Designing a minibinder for a MarR family regulator

How do you grip a surface that is greasy in one place and highly charged right next door? That is the problem posed by our target, a putative MarR family transcriptional regulator from Mycobacteriales. Its largely helical site sets tryptophans, methionines and leucines beside a cluster of arginines and a scattering of acids. A binder has to cover the nonpolar patches while compensating any polar group it takes away from water.

Here is the target: MSEWLDERSMQAWLAYVQMRMKVEGEIAFGLERDGLSGADYEVLASLSAQSDGSMRAKDLARAMNWHKARLSRQLARMDKRGLLTRAQAPDDARGIVVTLSTRGRSTLDGAAPKHAALIRRIFAEQLTEPEAAALISLSAKVIAAVDNEHQID

And here is our starting minibinder, 88 residues long: MKTLREILSEIVEELREAAEEIRRSDSSEVAKQVIRILDDQRRQLERALARQDEEELRSKFGDPSDVSDYFDYVFQQVYMYRQLRASQ

Co-folded model of the target and the binder:
Amino acid sequence: MSEWLDERSMQAWLAYVQMRMKVEGEIAFGLERDGLSGADYEVLASLSAQSDGSMRAKDLARAMNWHKARLSRQLARMDKRGLLTRAQAPDDARGIVVTLSTRGRSTLDGAAPKHAALIRRIFAEQLTEPEAAALISLSAKVIAAVDNEHQID
Amino acid sequence: MKTLREILSEIVEELREAAEEIRRSDSSEVAKQVIRILDDQRRQLERALARQDEEELRSKFGDPSDVSDYFDYVFQQVYMYRQLRASQ
């Protein structure tokens, strides 16, 4: 017997994959009008969620599930555009603290309402109550399974 | 070293070729789903290549070294589909 997914499971998996890619693509398309990539927005939103607008680069990479080198290059591009600043951490000579700039805050504030409206239209309004409940339950189970597979060395 | 545009253009052709191969040989619902993923990604990439300069493309896809991670996931779906068909 095959050790791969059966056909029904493959159909469900592909539905999830395509939905995720379509939504991410539509979000990225909408953000173009604000001069932001999806990656730009995710960084800015993560920083904005912090009370002081600052995160350690390592924590930001973990939150985004990115390799540190990729995040470093992204931050350099955003710093050059004035959307954030980078500074040495006060308690770690090799650590980097990333801080949302005034321009980054302003750009995010201009984009965020349109971003939220898009998510409402293409995702939230498409769900029935039972579908939303099922998605929440399913997501929790899968996330727990993923967490169980990981050990940090 | 290939430029970001060169890499993305090659991926456009890979996506097109994979979708055409599957379309010729399989009309199942799973095949249709894989084709939709490939075609959707190809169309998005074609749009970006036609409308965006190098800096905009880097903002969306990262540096040339980052692009493979972005599209490896797409081509994993083709690989999984082919394994399913080989087992049947």
């Amino acid at each position: 017997m095959s050790e791969w997914l059966d056909e029904r499971s493959m159909q469900a998996w592909l539905a999830y994959v395509q939905m995720r890619m379509k939504v991410e693509g539509e979000i990225a398309f909408g953000l173009e009008r604000d001069g932001l990539s999806g990656a730009d927005y995710e960084v800015l939103a993560s920083l904005s969620a912090q009370s002081d607008g600052s995160m350690r680069a390592k924590d930001l990479a973990r939150a985004m599930n990115w390799h540190k080198a990729r995040l470093s290059r992204q931050l350099a591009r955003m710093d050059k555009r004035g959307l954030l600043t980078r500074a040495q951490a006060p308690d770690d000579a090799r650590g980097i603290v990333v801080t949302l700039s005034t321009r980054g805050r302003s750009t995010l504030d201009g984009a965020a309402p349109k971003h939220a409206a898009l998510i409402r239209r293409i995702f939230a309004e498409q769900l029935t109550e039972p579908e939303a409940a099922a998605l929440i339950s399913l997501s929790a189970k899968v996330i727990a399974a993923v967490d169980n597979e990981h050990q940090i060395d | 070293m290939k430029t970001l545009r060169e890499i993305l253009s090659e991926i456009v052709e890979e996506l097109r070729e994979a979708a055409e191969e599957i379309r010729r040989s399989d009309s199942s619902e799973v095949a249709k789903q894989v084709i939709r993923i490939l075609d959707d990604q190809r169309r998005q990439l074609e749009r970006a290549l036609a409308r965006q300069d190098e800096e905009e493309l880097r903002s969306k896809f990262g540096d040339p070294s980052d692009v493979s991670d972005y599209f490896d996931y797409v081509f994993q779906q083709v690989y999984m589909y082919r394994q399913l068909r080989a087992s049947q």

Every structure and binding effect that follows is computed rather than measured.

In the starting model, binder helices 2 and 4 lie along the target stretch from Trp4 to Glu32, while binder Asp63 and Asp66 reach toward the arginine cluster. We build each mutant on the best design so far, which I call the reference, and compare it with that design. Replacements always refer to the binder.

Mutant 1. Judged against the reference, E29L with R85H is predicted to confer diminished binding. On binder helix 2, Leu29 rests against target Gln11, as the glutamate does. On helix 4, His85 gives up the arginine's glancing contact with target Glu7, and nearby, binder Met80 slips off target Trp4. That lost packing may matter, but the contacts offer no clear explanation. We keep the starting design.

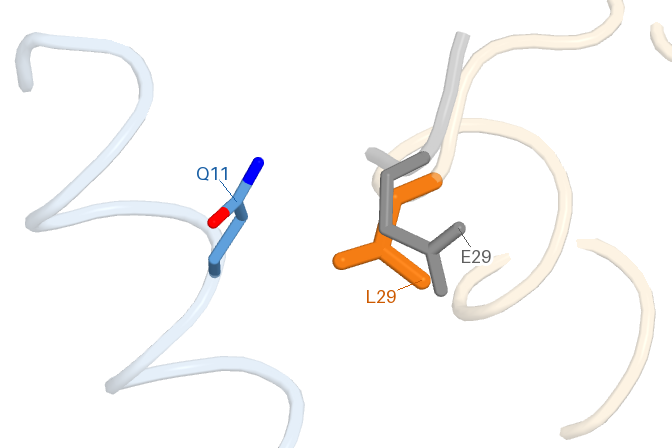
E29L beside target Gln11, with the old side chain in gray, the new one in orange and the target in blue. Only one of the repeated predictions is pictured each time, with dashes for its possible hydrogen bonds; the text counts only contacts that most of the models share.

Mutant 2. In terms of predicted binding, the combination of I37R, E55L and L84Y is a large step backward. In the reference, binder Ile37 on helix 2 nestles among target Leu14, Val17 and Gln18. Binder Glu55 on helix 3 grazes target Arg77, and binder Leu84 on helix 4 leans on target Met10. The mutant cannot be placed reliably, so we have no new contacts to read. I suspect the cost of pushing a charged arginine into a largely nonpolar patch, though the other replacements may contribute.

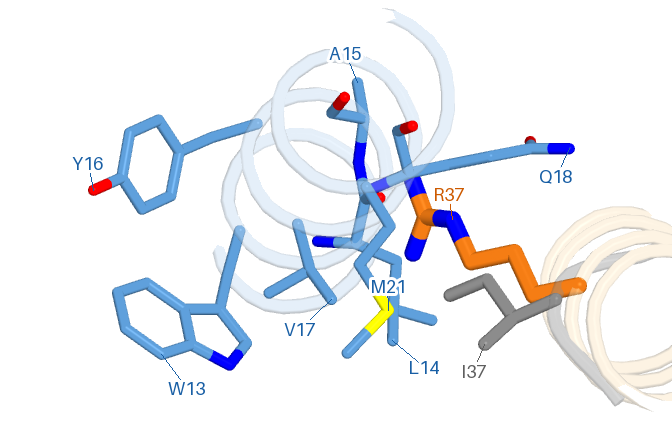
I37R, laid onto the earlier design's pose, near target residues including Leu14, Val17, Gln18 and Met21.

Mutant 3. If Q33M and D63W are engineered into this binder, the target is expected to find it a looser partner. On helix 2, binder Gln33 hydrogen-bonds to the backbone of target Gln11. Methionine keeps the packing against target Gln11 and Leu14 and adds Ala15, but loses that bond. In a binder loop, Asp63 forms salt bridges with target Arg73 and Arg77, whereas tryptophan finds no lasting partner. The bridge from binder Arg47 to target Glu32 goes too. A little extra packing apparently cannot repay these polar losses.

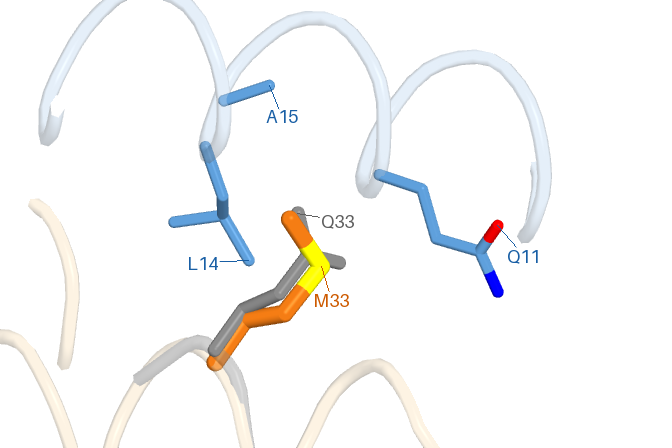
Q33M with target Gln11, Leu14 and Ala15.

Mutant 4. Once D66G and Y81W are introduced, the modelled interaction weakens sharply. Both sit on binder helix 4. Gly66 loses the salt bridge to target Arg73, while Trp81, like the tyrosine, only skims target Met10. Losing a charge pair is a plausible cause, and glycine also tends to destabilize helices, but we cannot separate the two replacements.

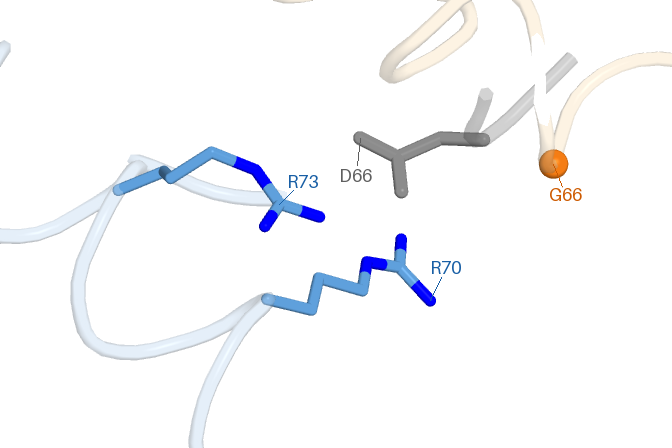
D66G with target Arg70 and Arg73.

Mutant 5. Here's the takeaway for D66E, V74S and M80F, all on helix 4: predicted binding deteriorates badly. Binder Glu66 preserves the bridge to target Arg73, but binder Ser74 hardly reaches target Met21, where valine sits snugly. Binder Met80 fits among target Trp4, Met10 and Trp13, and phenylalanine retains only Met10. Perhaps a rigid ring cannot follow a contour that a flexible chain can.

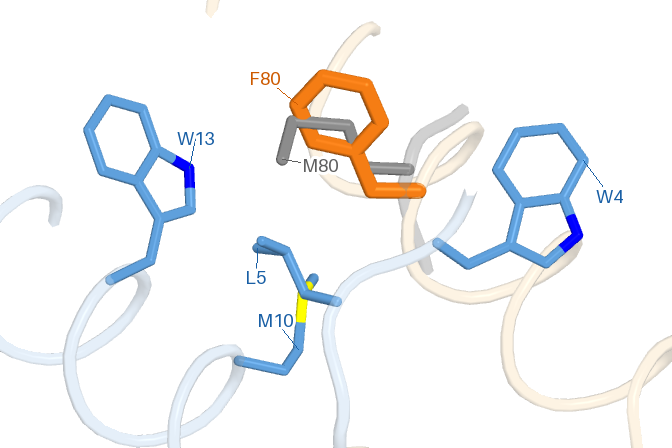
M80F with target Trp4, Leu5, Met10 and Trp13.

Mutant 6. Note that D40S, S59A and Q77E together are expected to weaken the complex greatly. In the reference, binder Asp40 on helix 2 engages target Lys22 and Gln18. Binder Ser59 on helix 3 hydrogen-bonds to Ser37 and Asp40 of the target, and binder Gln77 on helix 4 bonds to target Trp13 while lying against Val17. No trustworthy arrangement emerges for the mutant. We can only infer that it suffers from removing polar partners, from putting a charge beside nonpolar residues, or from both.

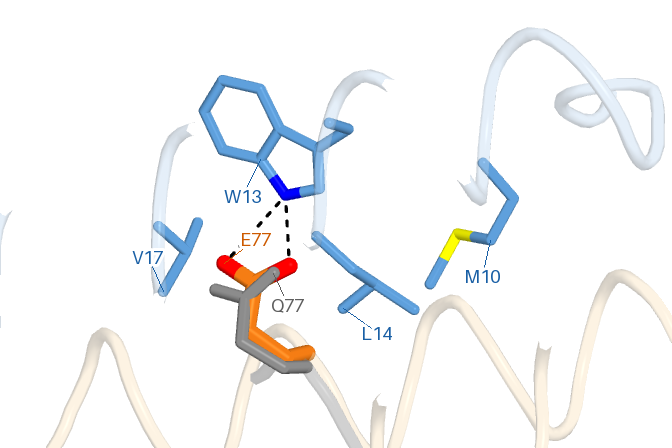
Q77E with target Met10, Trp13, Leu14 and Val17.

Mutant 7. Judged against the reference, R36S with R58A is predicted to confer improved binding. Both binder arginines make only marginal contact. On helix 2, Ser36 now hydrogen-bonds to target Gln18, taking over from binder Asp40, and on helix 3, the backbone of Ala58 bonds to target Arg77. Binder Gln52 loses its bond to target Glu32. Removing positive charge near an arginine-rich surface may help, though neither replacement can claim the credit alone. This pair enters the reference.

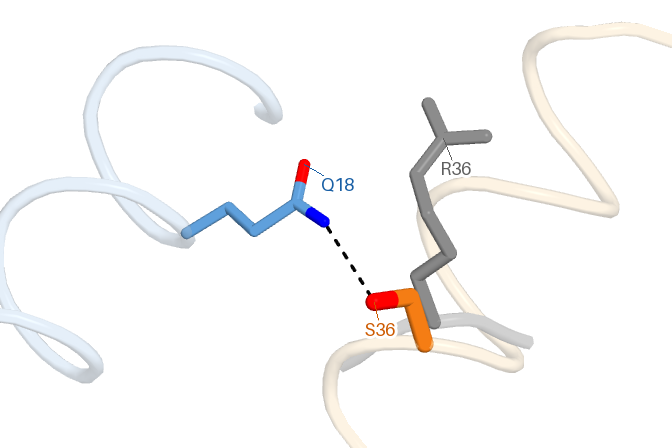
R36S with target Gln18.

Mutant 8. In terms of computed binding, the set D40G, M80Q and L84I falls far behind the new reference. Binder Gly40 abandons the salt bridge to target Lys22. Binder Gln80 leaves both target tryptophans and merely brushes Met10, while binder Ile84 keeps target Met10 and trades Glu7 for Leu5. Glutamine is about as long as methionine, so its polarity may be the trouble there, compounded by the missing charge pair.

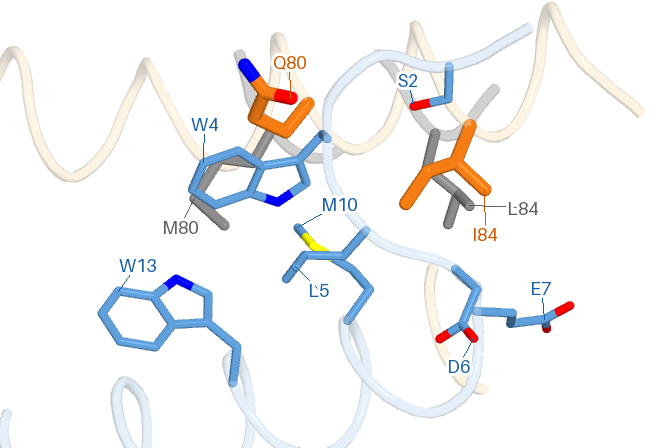
M80Q and L84I with target residues including Trp4, Leu5, Glu7, Met10 and Trp13.

Mutant 9. Engineer in Q52E and M80E, and the prediction is that the target finds a looser partner. Glu52, in a binder loop, brings a negative charge close to target Glu32, where glutamine is neutral. Binder Glu80 still touches target Trp4 but lets go of Met10 and Trp13. Repulsion at one position and a carboxylate in greasy surroundings at the other could each be costly.

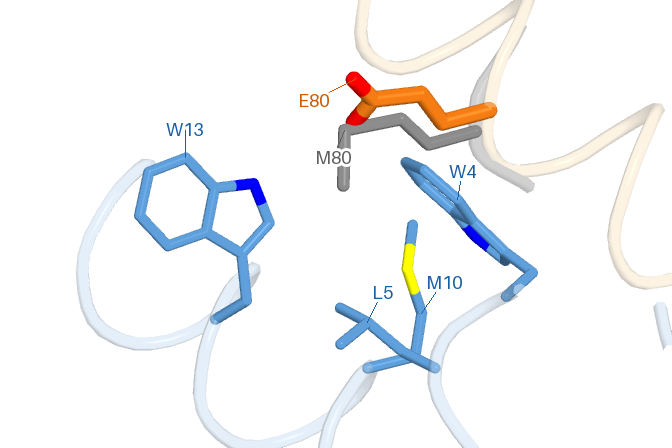
M80E with target Trp4, Leu5, Met10 and Trp13.

Mutant 10. Once S59N and L84W are introduced, the modelled interaction strengthens. Binder Asn59 keeps the backbone bond to target Ser37, gives up serine's bonds to target Asp40 and Arg81, and instead lies against that arginine. Binder Trp84 retains leucine's contacts with target Glu7 and Met10 and adds a hydrogen bond to the backbone of target Leu5. An indole offers both a broad face and a hydrogen-bond donor, which seems to suit this spot. We carry both replacements forward, without knowing their separate shares.

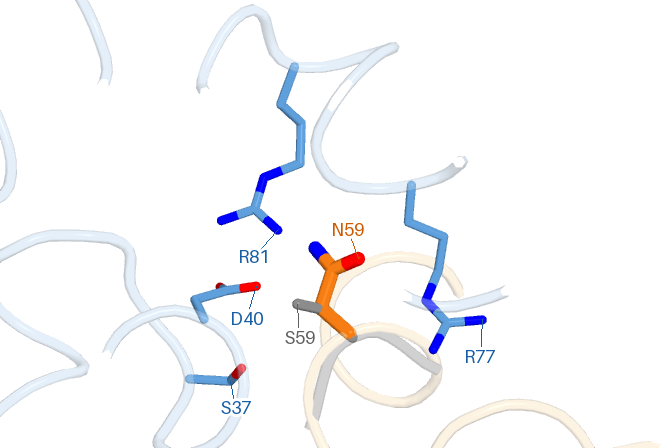
S59N with target Ser37, Asp40, Arg77 and Arg81.

Mutant 11. The takeaway for S9Q, E29I and Q83R is that predicted binding holds roughly steady. Binder position 9, on helix 1, has no lasting target contact either way. Binder Ile29 settles against target Gln11, which the glutamate now only grazes. On helix 4, binder Arg83 rests on target Trp4 as glutamine does, presumably because both offer a run of methylene groups. The reference stays.

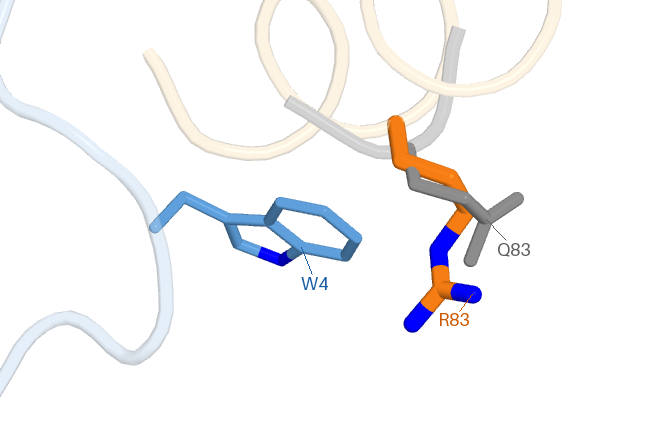
Q83R with target Trp4.

Mutant 12. Note that E29I with Q52L is expected to leave the complex about as stable as before. Binder Ile29 again meets target Gln11. Binder Leu52 cannot make the hydrogen bond to target Glu32 that glutamine has regained in this reference, and binder Ser36 loses its bond to target Gln18. Either these contacts are worth little, or the gain and losses cancel. We adopt neither replacement.

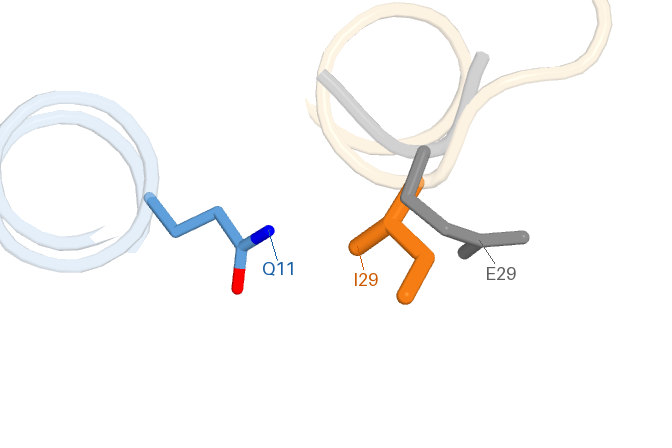
E29I with target Gln11.

Mutant 13. Set against the reference, E29I with M80L confers essentially no change in predicted binding. Binder Ile29 behaves as before. Binder Leu80 loses target Trp13 but holds both Trp4 and Met10, which phenylalanine, glutamine and glutamate do not manage. An aliphatic side chain of similar size seems acceptable here, though the reference keeps its methionine.

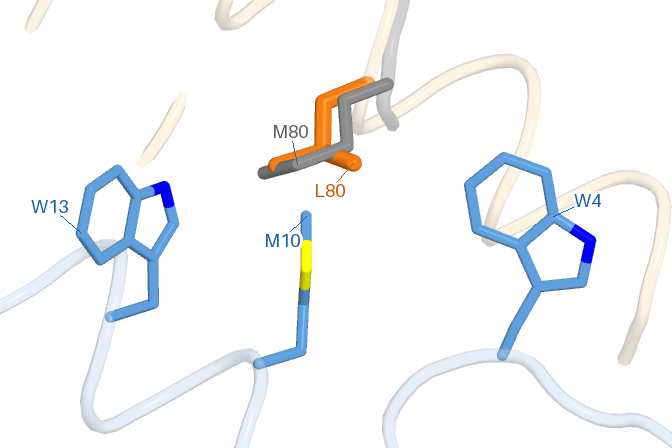
M80L with target Trp4, Met10 and Trp13.

Mutant 14. In terms of modelled binding, the trio R47E, N59T and V74N is a step backward. On helix 2, binder Arg47 lies against target Phe29, while glutamate makes no stable contact. Binder Thr59 loses the backbone bond to target Ser37 and the close fit against Arg81, and binder Asn74 retreats from target Met21. Binder Ile37 gains some packing, but apparently too little to offset this widespread loosening.

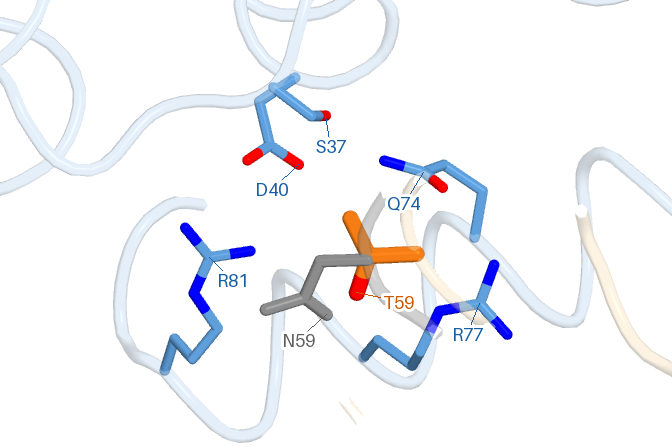
N59T with target Ser37, Asp40, Gln74, Arg77 and Arg81.

Mutant 15. If S36R and M80L are engineered in, the target is expected to find much the same partner. Restoring binder Arg36 removes serine's bond to target Gln18, but binder Asp40 picks that partner up again. Binder Leu80 once more covers target Trp4 and Met10 without Trp13. This suggests that the serine is dispensable, and hints that R58A matters more in mutant 7. The reference is unchanged.

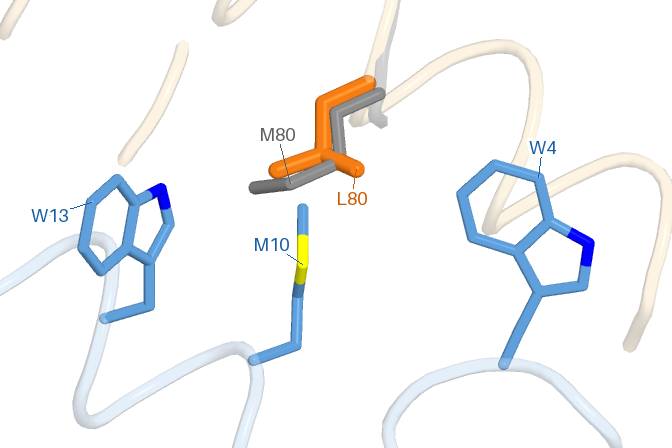
M80L beside target Trp4, Met10 and Trp13.

Mutant 16. Once S36D, Y73D and V74T are introduced, the computed interaction strengthens. On helix 4, binder Tyr73 spreads across target Val17, Arg20 and Met21. Aspartate gives up Val17, keeps Met21 and forms a salt bridge with Arg20. Binder Asp36 only brushes target Gln18, and binder Thr74 loosens its hold on target Met21. Elsewhere, binder Asp69 gains contact with target Arg70, and binder Met80 with target Leu5. The new charge pair is the most appealing explanation, although no mutant isolates it. We keep all three replacements.

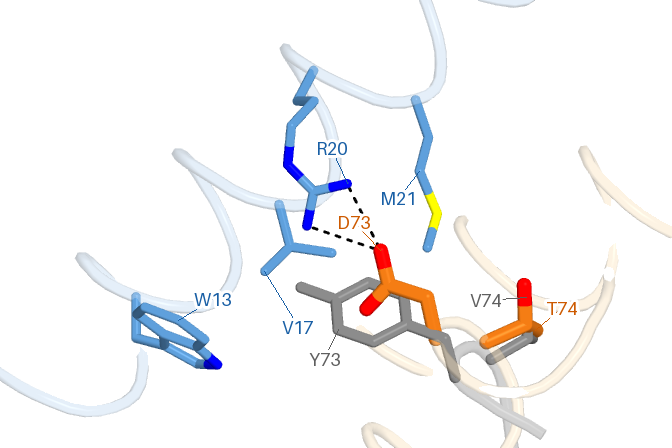
Y73D and V74T with target Trp13, Val17, Arg20 and Met21.

Mutant 16 is the best design overall, predicted to bind far better than the start, with a confidently modelled interface. Relative to the starting sequence, it carries R36D, R58A, S59N, Y73D, V74T and L84W.

Here is its sequence: MKTLREILSEIVEELREAAEEIRRSDSSEVAKQVIDILDDQRRQLERALARQDEEELANKFGDPSDVSDYFDDTFQQVYMYRQWRASQ

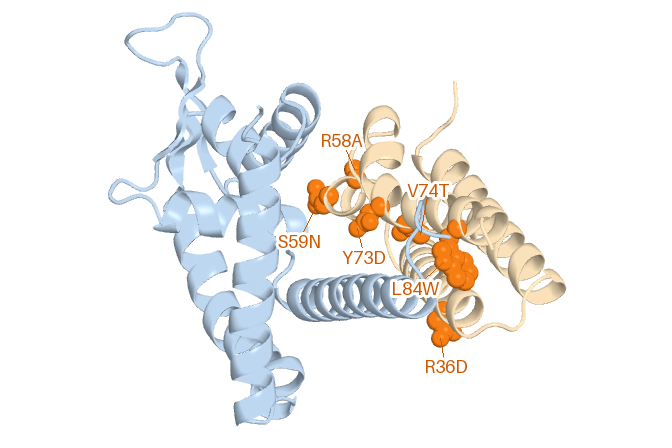
The whole final complex, with the target in pale blue, the binder in pale orange and the side chains that differ from the start as orange spheres.

So what does this target want from a binder? Because the replacements come in groups, our reading of each position is an inference. Along the greasy stretch, the predictions favor keeping binder Val30, Val34 and Ile37 against target Met10, Leu14 and Val17, with binder Gln33 and Gln77 supplying hydrogen bonds. They favor methionine or leucine at binder position 80, and a tryptophan at 84 that can both cover target Met10 and bond to the target backbone.

Around that stretch, they favor complementary charge: binder acids at 40 for target Lys22, at 73 for target Arg20, and at 63 and 66 for the cluster around target Arg73 and Arg77. Binder Arg47 and Arg51 answer target Glu32, and neutral binder Ala58 and Asn59 make backbone hydrogen bonds. Binder positions 9, 36 and 83 look permissive, and close packing at 74 appears optional.

The predictions argue against charge at binder position 37, polar or aromatic side chains at 80, an acid facing target Glu32, and glycine or tryptophan in place of a salt-bridging aspartate. What they favor is a well-fitted nonpolar contact, bordered by charges that each find an opposite partner.